# Editing a nanobody against a diguanylate cyclase

The target was a diguanylate cyclase from Erysipelotrichales.

Target sequence, possibly a single domain: MCLITLQDHSKFESDKEKNKQYMEKVMHKIQASLCNGLRIGDIVSRFSVNQFVVLLPTCNYENAVLAIDRVLRKVRYSLNSTNFTIEISMEEVTPKE

Starting nanobody, numbered sequentially along the chain: QVQLVESVGGLVQPGDSLRLSCAASGPTFSRLSMAWFRQVPGKEREFVSHILRGGGALYADSVEGRFTISRDSAKRTVYLQMNTLAPEDTAAYYCAAIPGGHYSDSPRSPYLSWGQGTLVTVSS

The two are predicted to dock like this:
Amino acid sequence: MCLITLQDHSKFESDKEKNKQYMEKVMHKIQASLCNGLRIGDIVSRFSVNQFVVLLPTCNYENAVLAIDRVLRKVRYSLNSTNFTIEISMEEVTPKE
Amino acid sequence: QVQLVESVGGLVQPGDSLRLSCAASGPTFSRLSMAWFRQVPGKEREFVSHILRGGGALYADSVEGRFTISRDSAKRTVYLQMNTLAPEDTAAYYCAAIPGGHYSDSPRSPYLSWGQGTLVTVSS
């Protein structure tokens, strides 16, 4: 299970407040890209104001990261001039000890 | 704590190949994802490639098809094979380590450790 985070790296809190409307626009682009680019049996769920949870039932985590990266490449590219990044992480951190 | 040491870079001509290595010290190499970034003076570090702990590889569009990232767990080393080098590939190259469940193409992500950097120069 993958967590996708749209991270705002702006240094000042006042900049983050101004960015909220833009962040929501980017979140909608991410959702559209995931829904259009992933298969029917895949699950995309809005987890928070800046996060999605994605489950690819037939993929291990690493293959899921590759698939999600490919689907989001255009959105990621559109963010290159901004303080936003798209980060992908495992929902569950596995190693014990 | 993980310490990262890059190989010596080099001066090459356009079209040449060069292989960088990044040796990791510490007990947890097998649990890490590793990445390469590069930096031209006056610019922020730029994503080059990322290898997940199980071997899955990701690349920046500008290097895909030319560069190959790989890892050798026995040697605790990550490699970047750079083929068809061009003057725009000239940069200081840095390896970085992050917990194995994470992927980001941003140098702002909380990487655990960075190498000292190694200069690659592709002459025009």
């Amino acid at each position: 299970m993958c967590l996708i985070t749209l991270q705002d790296h702006s240094k000042f809190e006042s900049d983050k407040e101004k960015n909220k409307q833009y962040m929501e626009k980017v979140m909608h682009k991410i959702q559209a890209s995931l829904c259009n680019g992933l298969r029917i049996g895949d699950i995309v769920s809005r987890f928070s104001v800046n996060q999605f949870v994605v489950l690819l039932p037939t993929c291990n985590y690493e293959n899921a990261v590759l698939a999600i990266d490919r689907v989001l490449r255009k959105v990621r590219y559109s963010l290159n001039s901004t303080n936003f990044t798209i980060e992908i992480s495992m929902e569950e951190v596995t190693p014990k000890e | 704590q993980v310490q990262l040491v890059e190989s010596v870079g080099g001066l090459v001509q356009p079209g040449d190949s060069l292989r960088l290595s990044c040796a990791a010290s510490g007990p947890t190499f097998s649990r890490l994802s590793m990445a390469w970034f590069r930096q031209v003076p006056g610019k922020e570090r730029e994503f080059v490639s990322h290898i997940l702990r199980g071997g899955g590889a990701l690349y920046a569009d500008s290097v895909e098809g030319r560069f190959t990232i790989s890892r050798d767990s026995a040697k605790r080393t990550v490699y970047l094979q750079m083929n068809t080098l061009a003057p725009e590939d000239t940069a200081a190259y840095y390896c970085a380590a992050i917990p194995g469940g994470h992927y980001s193409d941003s140098p702002r992500s909380p990487y655990l450790s960075w190498g000292q950097g190694t200069l690659v120069t592709v002459s025009s």

Every structure and binding effect described here was predicted by computation, not measured.

## R31N

The edit R31N, in the nanobody's CDR1 loop, left predicted binding about the same. Neither arginine nor asparagine made a lasting contact with the target, which probably explains why the charge mattered so little. The starting design remained the incumbent, the best design so far and the base for the next variant.

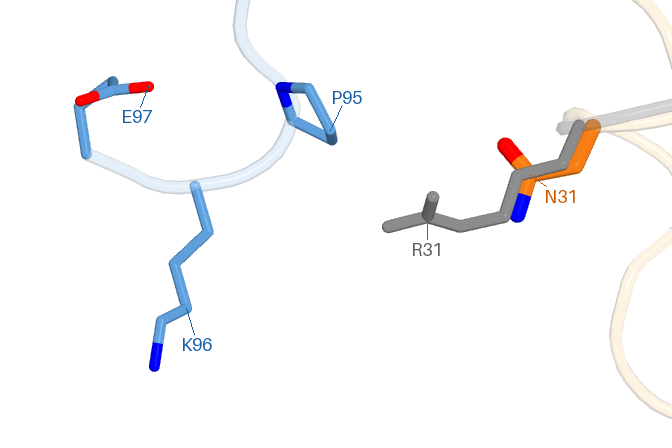
R31N with target residues P95, K96 and E97, showing the old side chain in gray, the new one in orange and the target's residues in blue. Only one of the repeated predictions is pictured each time, with dashes for its possible hydrogen bonds; the text follows the consensus of the predictions, so the two can differ.

## G56A

In CDR2, G56A made predicted binding stronger. Glycine had offered only a backbone hydrogen bond to the target's E62. Alanine kept that bond and also packed against E62 and L66, a turn apart on a target helix. Its methyl group plausibly filled a small space on the helix surface. This variant became the incumbent.

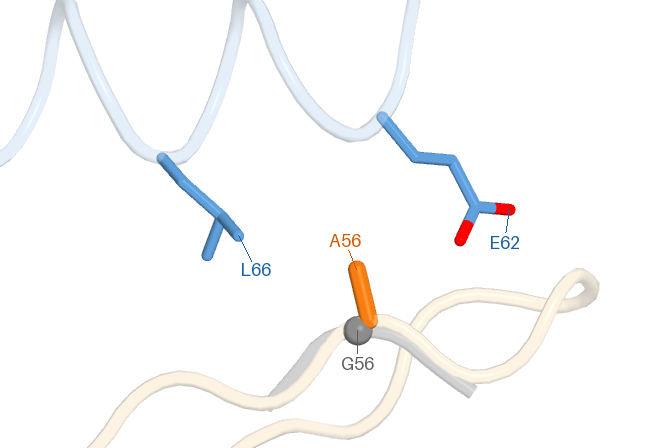
G56A beside the target's E62 and L66.

## Y103T and S104K

Pairing Y103T with S104K in CDR3 brought a large predicted loss. The binder's Y103 had rested against target residues V65, D69 and I88, hydrogen-bonded to D69 and paired its backbone with that of I88. Its neighbor S104 only grazed the target's E87.

The variant could not be placed reliably, so its contacts were unknown. Threonine is probably too short to bridge helix and strand as tyrosine did, although the lysine may share the blame. Neither edit was kept.

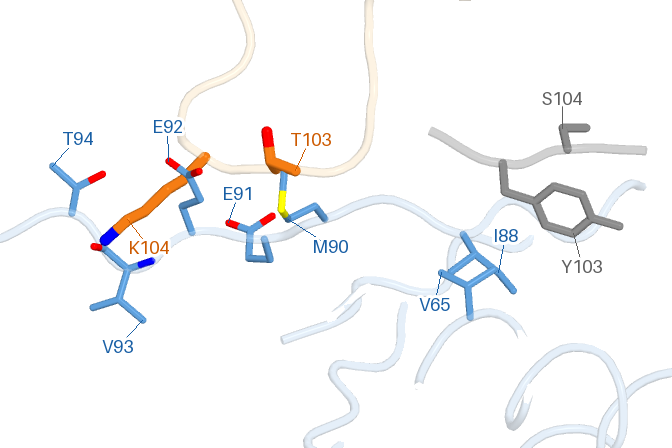
Y103T and S104K laid onto the earlier design's pose, with target residues including V65, I88 and M90.

## L52F, G100S and D105Y

Predicted binding was stronger with L52F in CDR2 plus G100S and D105Y in CDR3. At binder position 52, phenylalanine kept leucine's packing against the target's E62 and V65 and also reached Y61. At 100, glycine had brushed the target's Y61, while serine made no consistent contact. At 105, tyrosine gave up aspartate's salt bridge to the target's R76 but still lay against that residue, adding packing with T85 and I86 and a hydrogen bond to the I86 backbone.

Elsewhere, the binder's G55 lost its backbone hydrogen bond to target E62, and its A56 and L58 lost their packing against target L66 and V65, respectively. The broader reach of the aromatic rings may have outweighed these losses, but no edit could be credited alone. All three were carried forward.

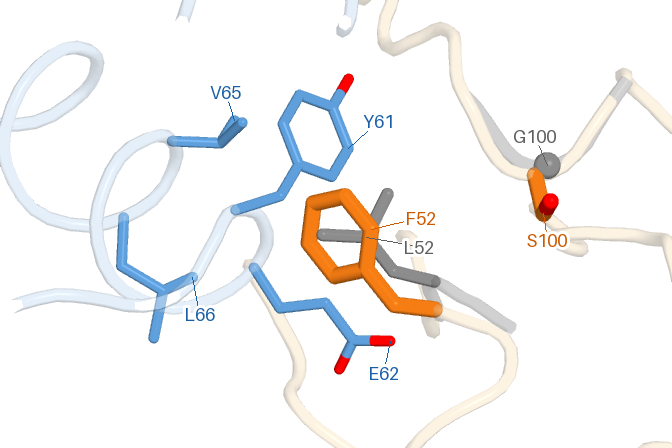
L52F and G100S with target residues Y61, E62, V65 and L66.

## S106F

The CDR3 edit S106F left predicted binding far weaker. Serine had sat against T85 on a target strand, and with phenylalanine no dependable bound arrangement emerged. The site may rely on serine's particular size or its effect on loop shape. The incumbent stayed.

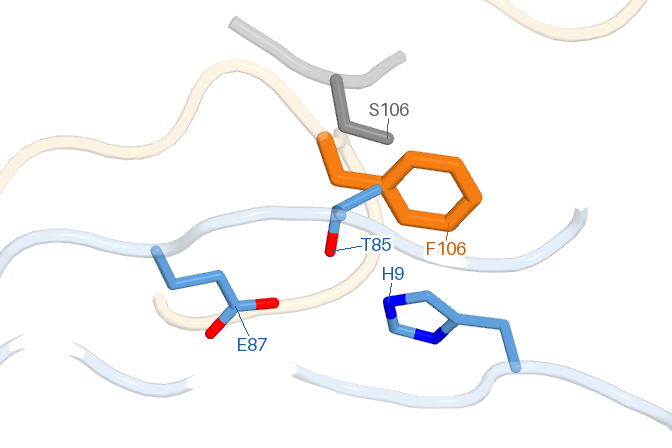
S106F with the target's H9, T85 and E87.

## R53Y and G101T

Together, R53Y in CDR2 and G101T in CDR3 gave a predicted gain. Binder position 53 only skimmed the target's E62, whether arginine or tyrosine. At 101, threonine preserved glycine's backbone hydrogen bonds to the target's Y61 and M90 and added packing against M90. The binder's A56 also regained its contact with target L66.

Threonine favors an extended backbone, which could suit pairing with a target strand, though the two edits were not tested separately. Both entered the incumbent.

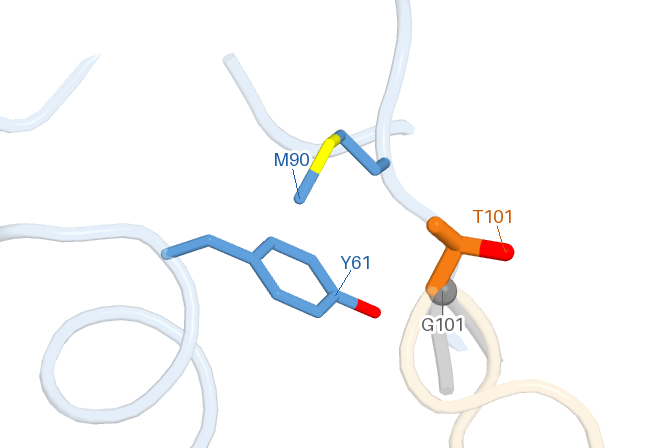
G101T next to target residues Y61 and M90.

## S100W

A large predicted loss followed S100W in CDR3. In the incumbent, this serine made only glancing contact with the target's Y61 and E62. The tryptophan variant had no trustworthy placement, perhaps because its bulky rings crowded the interface or distorted the loop. Light contact need not mean spare room, and the edit was dropped.

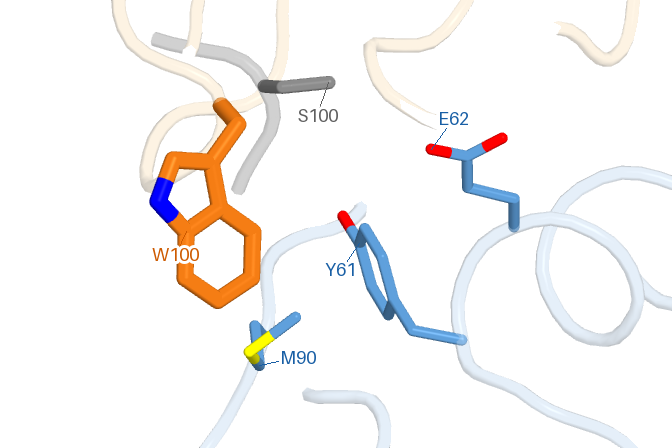
S100W laid onto the earlier design's pose, with the target's Y61, E62 and M90.

## Y53P, Y59F and Y105V

Combining Y53P and Y59F in CDR2 with Y105V in CDR3 left predicted binding essentially unchanged. Binder positions 53 and 59 stayed at the fringe, near the target's E62 and R73, respectively. Valine at 105 still packed against target R76 but lost tyrosine's contacts with T85 and I86. The binder's Y103 also lost a hydrogen bond that it had by then formed with R76.

The contacts do not explain why these losses cost so little. The incumbent was retained.

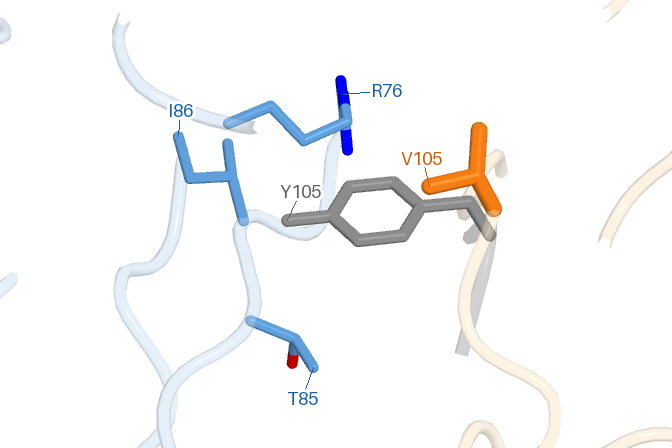
Y105V with target residues R76, T85 and I86.

## L58N

With L58N in CDR2, predicted binding was weaker. Leucine had packed against L66 and D69 on the target helix. Asparagine kept the L66 contact and hydrogen-bonded to D69 instead of packing against it. Meanwhile, the binder's A56 lost contact with target L66, and its Y103 lost the bond to target R76.

A new hydrogen bond, which must compete with water, apparently did not make up for leucine's nonpolar fit. Leucine stayed.

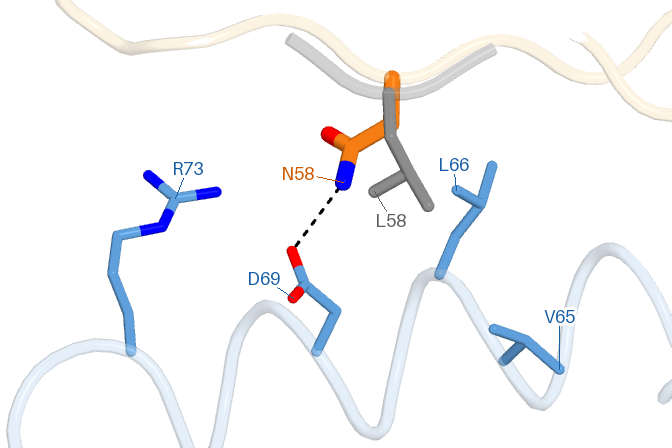
L58N with the target's V65, L66, D69 and R73.

## Y103R

On its own, Y103R in CDR3 caused a large predicted loss. Tyrosine had packed across the target's V65, D69 and I88, with hydrogen bonds to D69, R76 and the I88 backbone. Arginine might in principle pair with D69, but the variant yielded no reliable complex. Alongside the earlier threonine variant, this suggested a need for tyrosine's flat ring and polar tip. The edit was discarded.

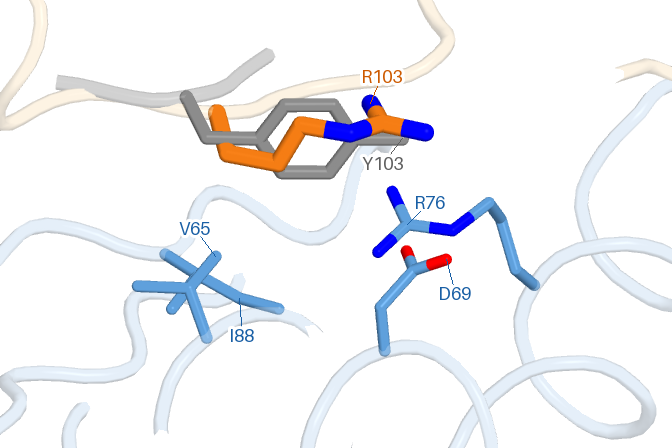
Y103R among target residues V65, D69, R76 and I88.

## F52E

Predicted binding became far weaker with F52E in CDR2. Phenylalanine had covered the target's E62 and V65, whereas the variant's position on the target was uncertain. Removing the ring probably cost nonpolar packing, and a negative charge near E62 may have added repulsion. The incumbent stood.

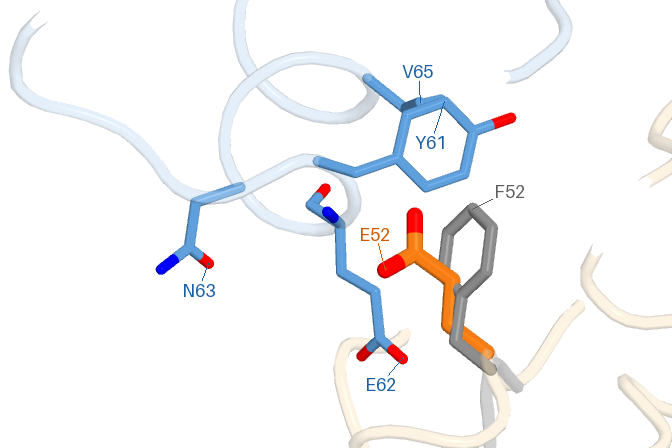
F52E laid onto the earlier design's pose, with the target's Y61, E62, N63 and V65.

## F52I

At the same position, F52I also produced a large predicted loss. No convincing complex showed whether isoleucine could replace the ring against the target's E62 and V65. Since leucine had been tolerated in earlier designs, shape seemed to matter beyond hydrophobicity: isoleucine branches right next to the backbone, while leucine and phenylalanine branch farther out. Phenylalanine was kept.

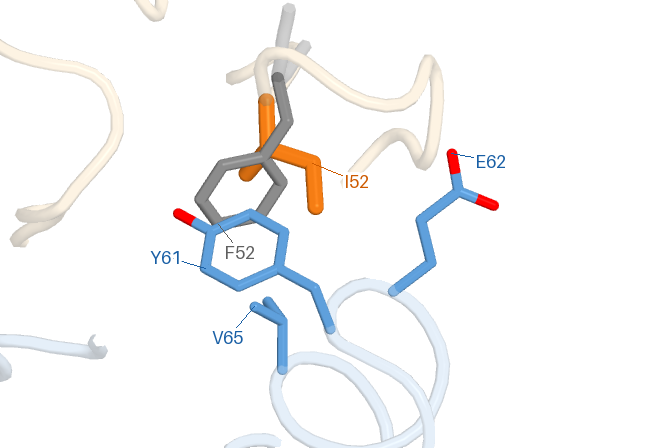
F52I beside target residues Y61, E62 and V65.

## S106G

The CDR3 edit S106G weakened predicted binding sharply. It removed the side chain at the position that met the target's T85, and the variant could not be positioned with confidence. Glycine may also have loosened the loop. With both a larger and a smaller residue faring badly, serine appeared to be a close fit, and it remained.

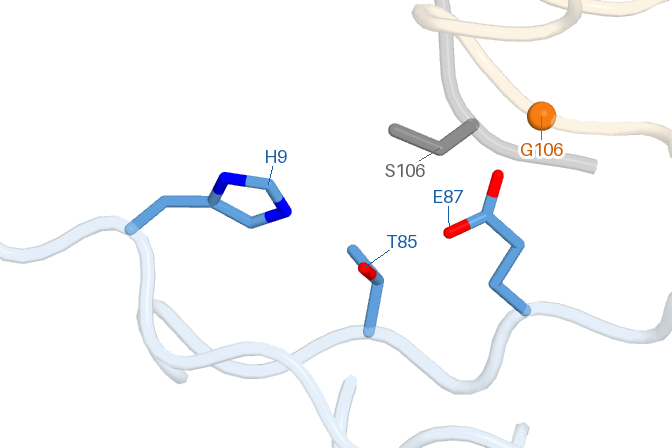
S106G with target residues H9, T85 and E87.

## L58P

In CDR2, L58P resulted in a predicted loss. Proline still touched the target's L66 but lacked leucine's packing against D69, and the binder's Y103 lost its hydrogen bond to target R76. Asparagine had lost the same contacts, suggesting that leucine's reach along the helix mattered. Proline may have constrained the backbone too. The edit was not kept.

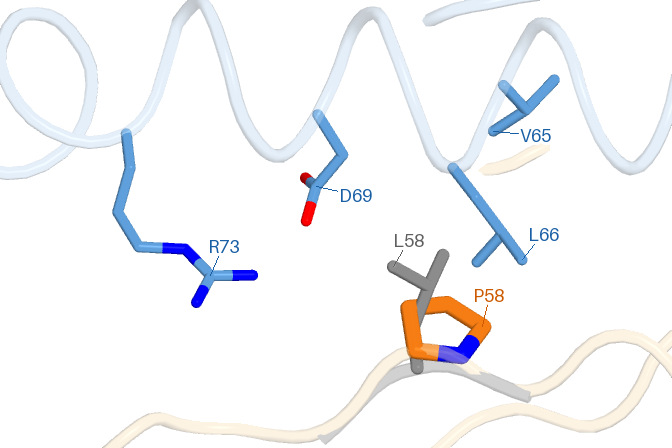
L58P with the target's V65, L66, D69 and R73.

## L58R and R108H

The variant carrying L58R in CDR2 and R108H in CDR3 had far weaker predicted binding. Arginine at 58 retained the packing against target L66 and D69 and formed a salt bridge with D69, but it also brought its positive charge close to the target's R76. Histidine at 108 stayed against target H9 but lost arginine's hydrogen bond to N83. In addition, the binder's A56 lost its backbone bond to target E62 and its packing against E62 and L66.

Repulsion and lost contacts plausibly outweighed the salt bridge, though each edit's share was unclear. Both were dropped.

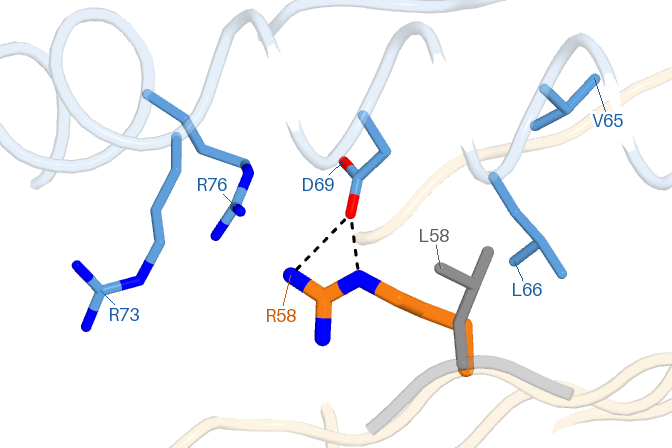
L58R with target residues including L66, D69 and R76.

## F52L, G54N and Y105F

F52L and G54N in CDR2, made with Y105F in CDR3, led to a large predicted loss. In the incumbent, F52 packed against target E62 and V65, and G54 bonded to E62 through its backbone. The binder's Y105 lay against target R76, T85 and I86 and hydrogen-bonded to the I86 backbone.

The variant's modelled complex was too uncertain to give new contacts. Leucine at 52 and valine at 105 had been tolerated in other combinations, which cast some suspicion on replacing the flexible glycine, but no variant isolated that edit. The incumbent was unchanged.

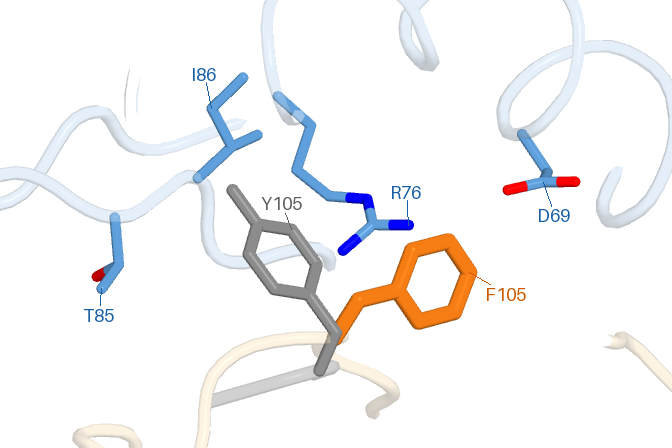
Y105F with the target's D69, R76, T85 and I86.

## The resulting design

The best design overall carried L52F, R53Y, G56A, G100S, G101T and D105Y. Its predicted binding was far stronger than the starting nanobody's, and its interface was modelled with confidence.

Final sequence: QVQLVESVGGLVQPGDSLRLSCAASGPTFSRLSMAWFRQVPGKEREFVSHIFYGGAALYADSVEGRFTISRDSAKRTVYLQMNTLAPEDTAAYYCAAIPSTHYSYSPRSPYLSWGQGTLVTVSS

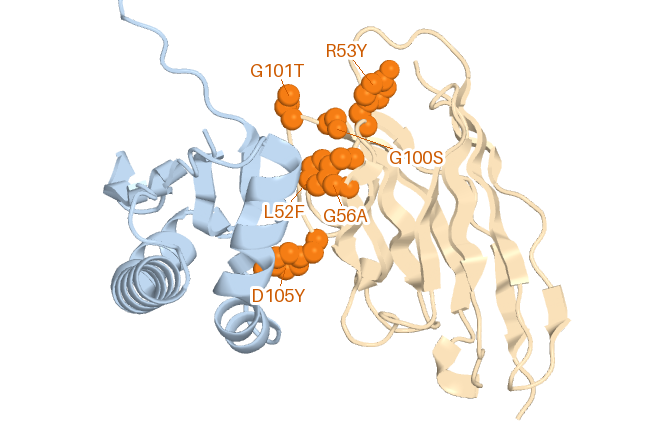
The whole final complex, with the target in pale blue, the binder in pale orange and side chains that differ from the start as orange spheres.

## What this target wants from a binder

Along the target helix bearing E62, V65, L66 and D69, the predictions favored well-fitted nonpolar side chains in CDR2: phenylalanine at 52, alanine at 56 and leucine at 58. The backbones of binder residues G54 and A56 supplied hydrogen bonds to E62.

In CDR3, they favored tyrosine at 103 to span the target's helix and strand, and a small serine at 106 against target T85. Threonine at 101 and tyrosine at 105 added strand packing, though both arrived with other edits, and valine at 105 was tolerated in one combination. Polar contacts completed the interface, with the binder's framework D61 meeting target R73 and Y77, its R108 bonding to target N83, and its S109 to target E87. None of these was tested alone.

The predictions argued against glutamate or isoleucine at binder position 52, tryptophan at 100, replacing Y103, and either phenylalanine or glycine at 106. At 58, they favored keeping leucine's packing over introducing proline or a polar partner for the target's D69.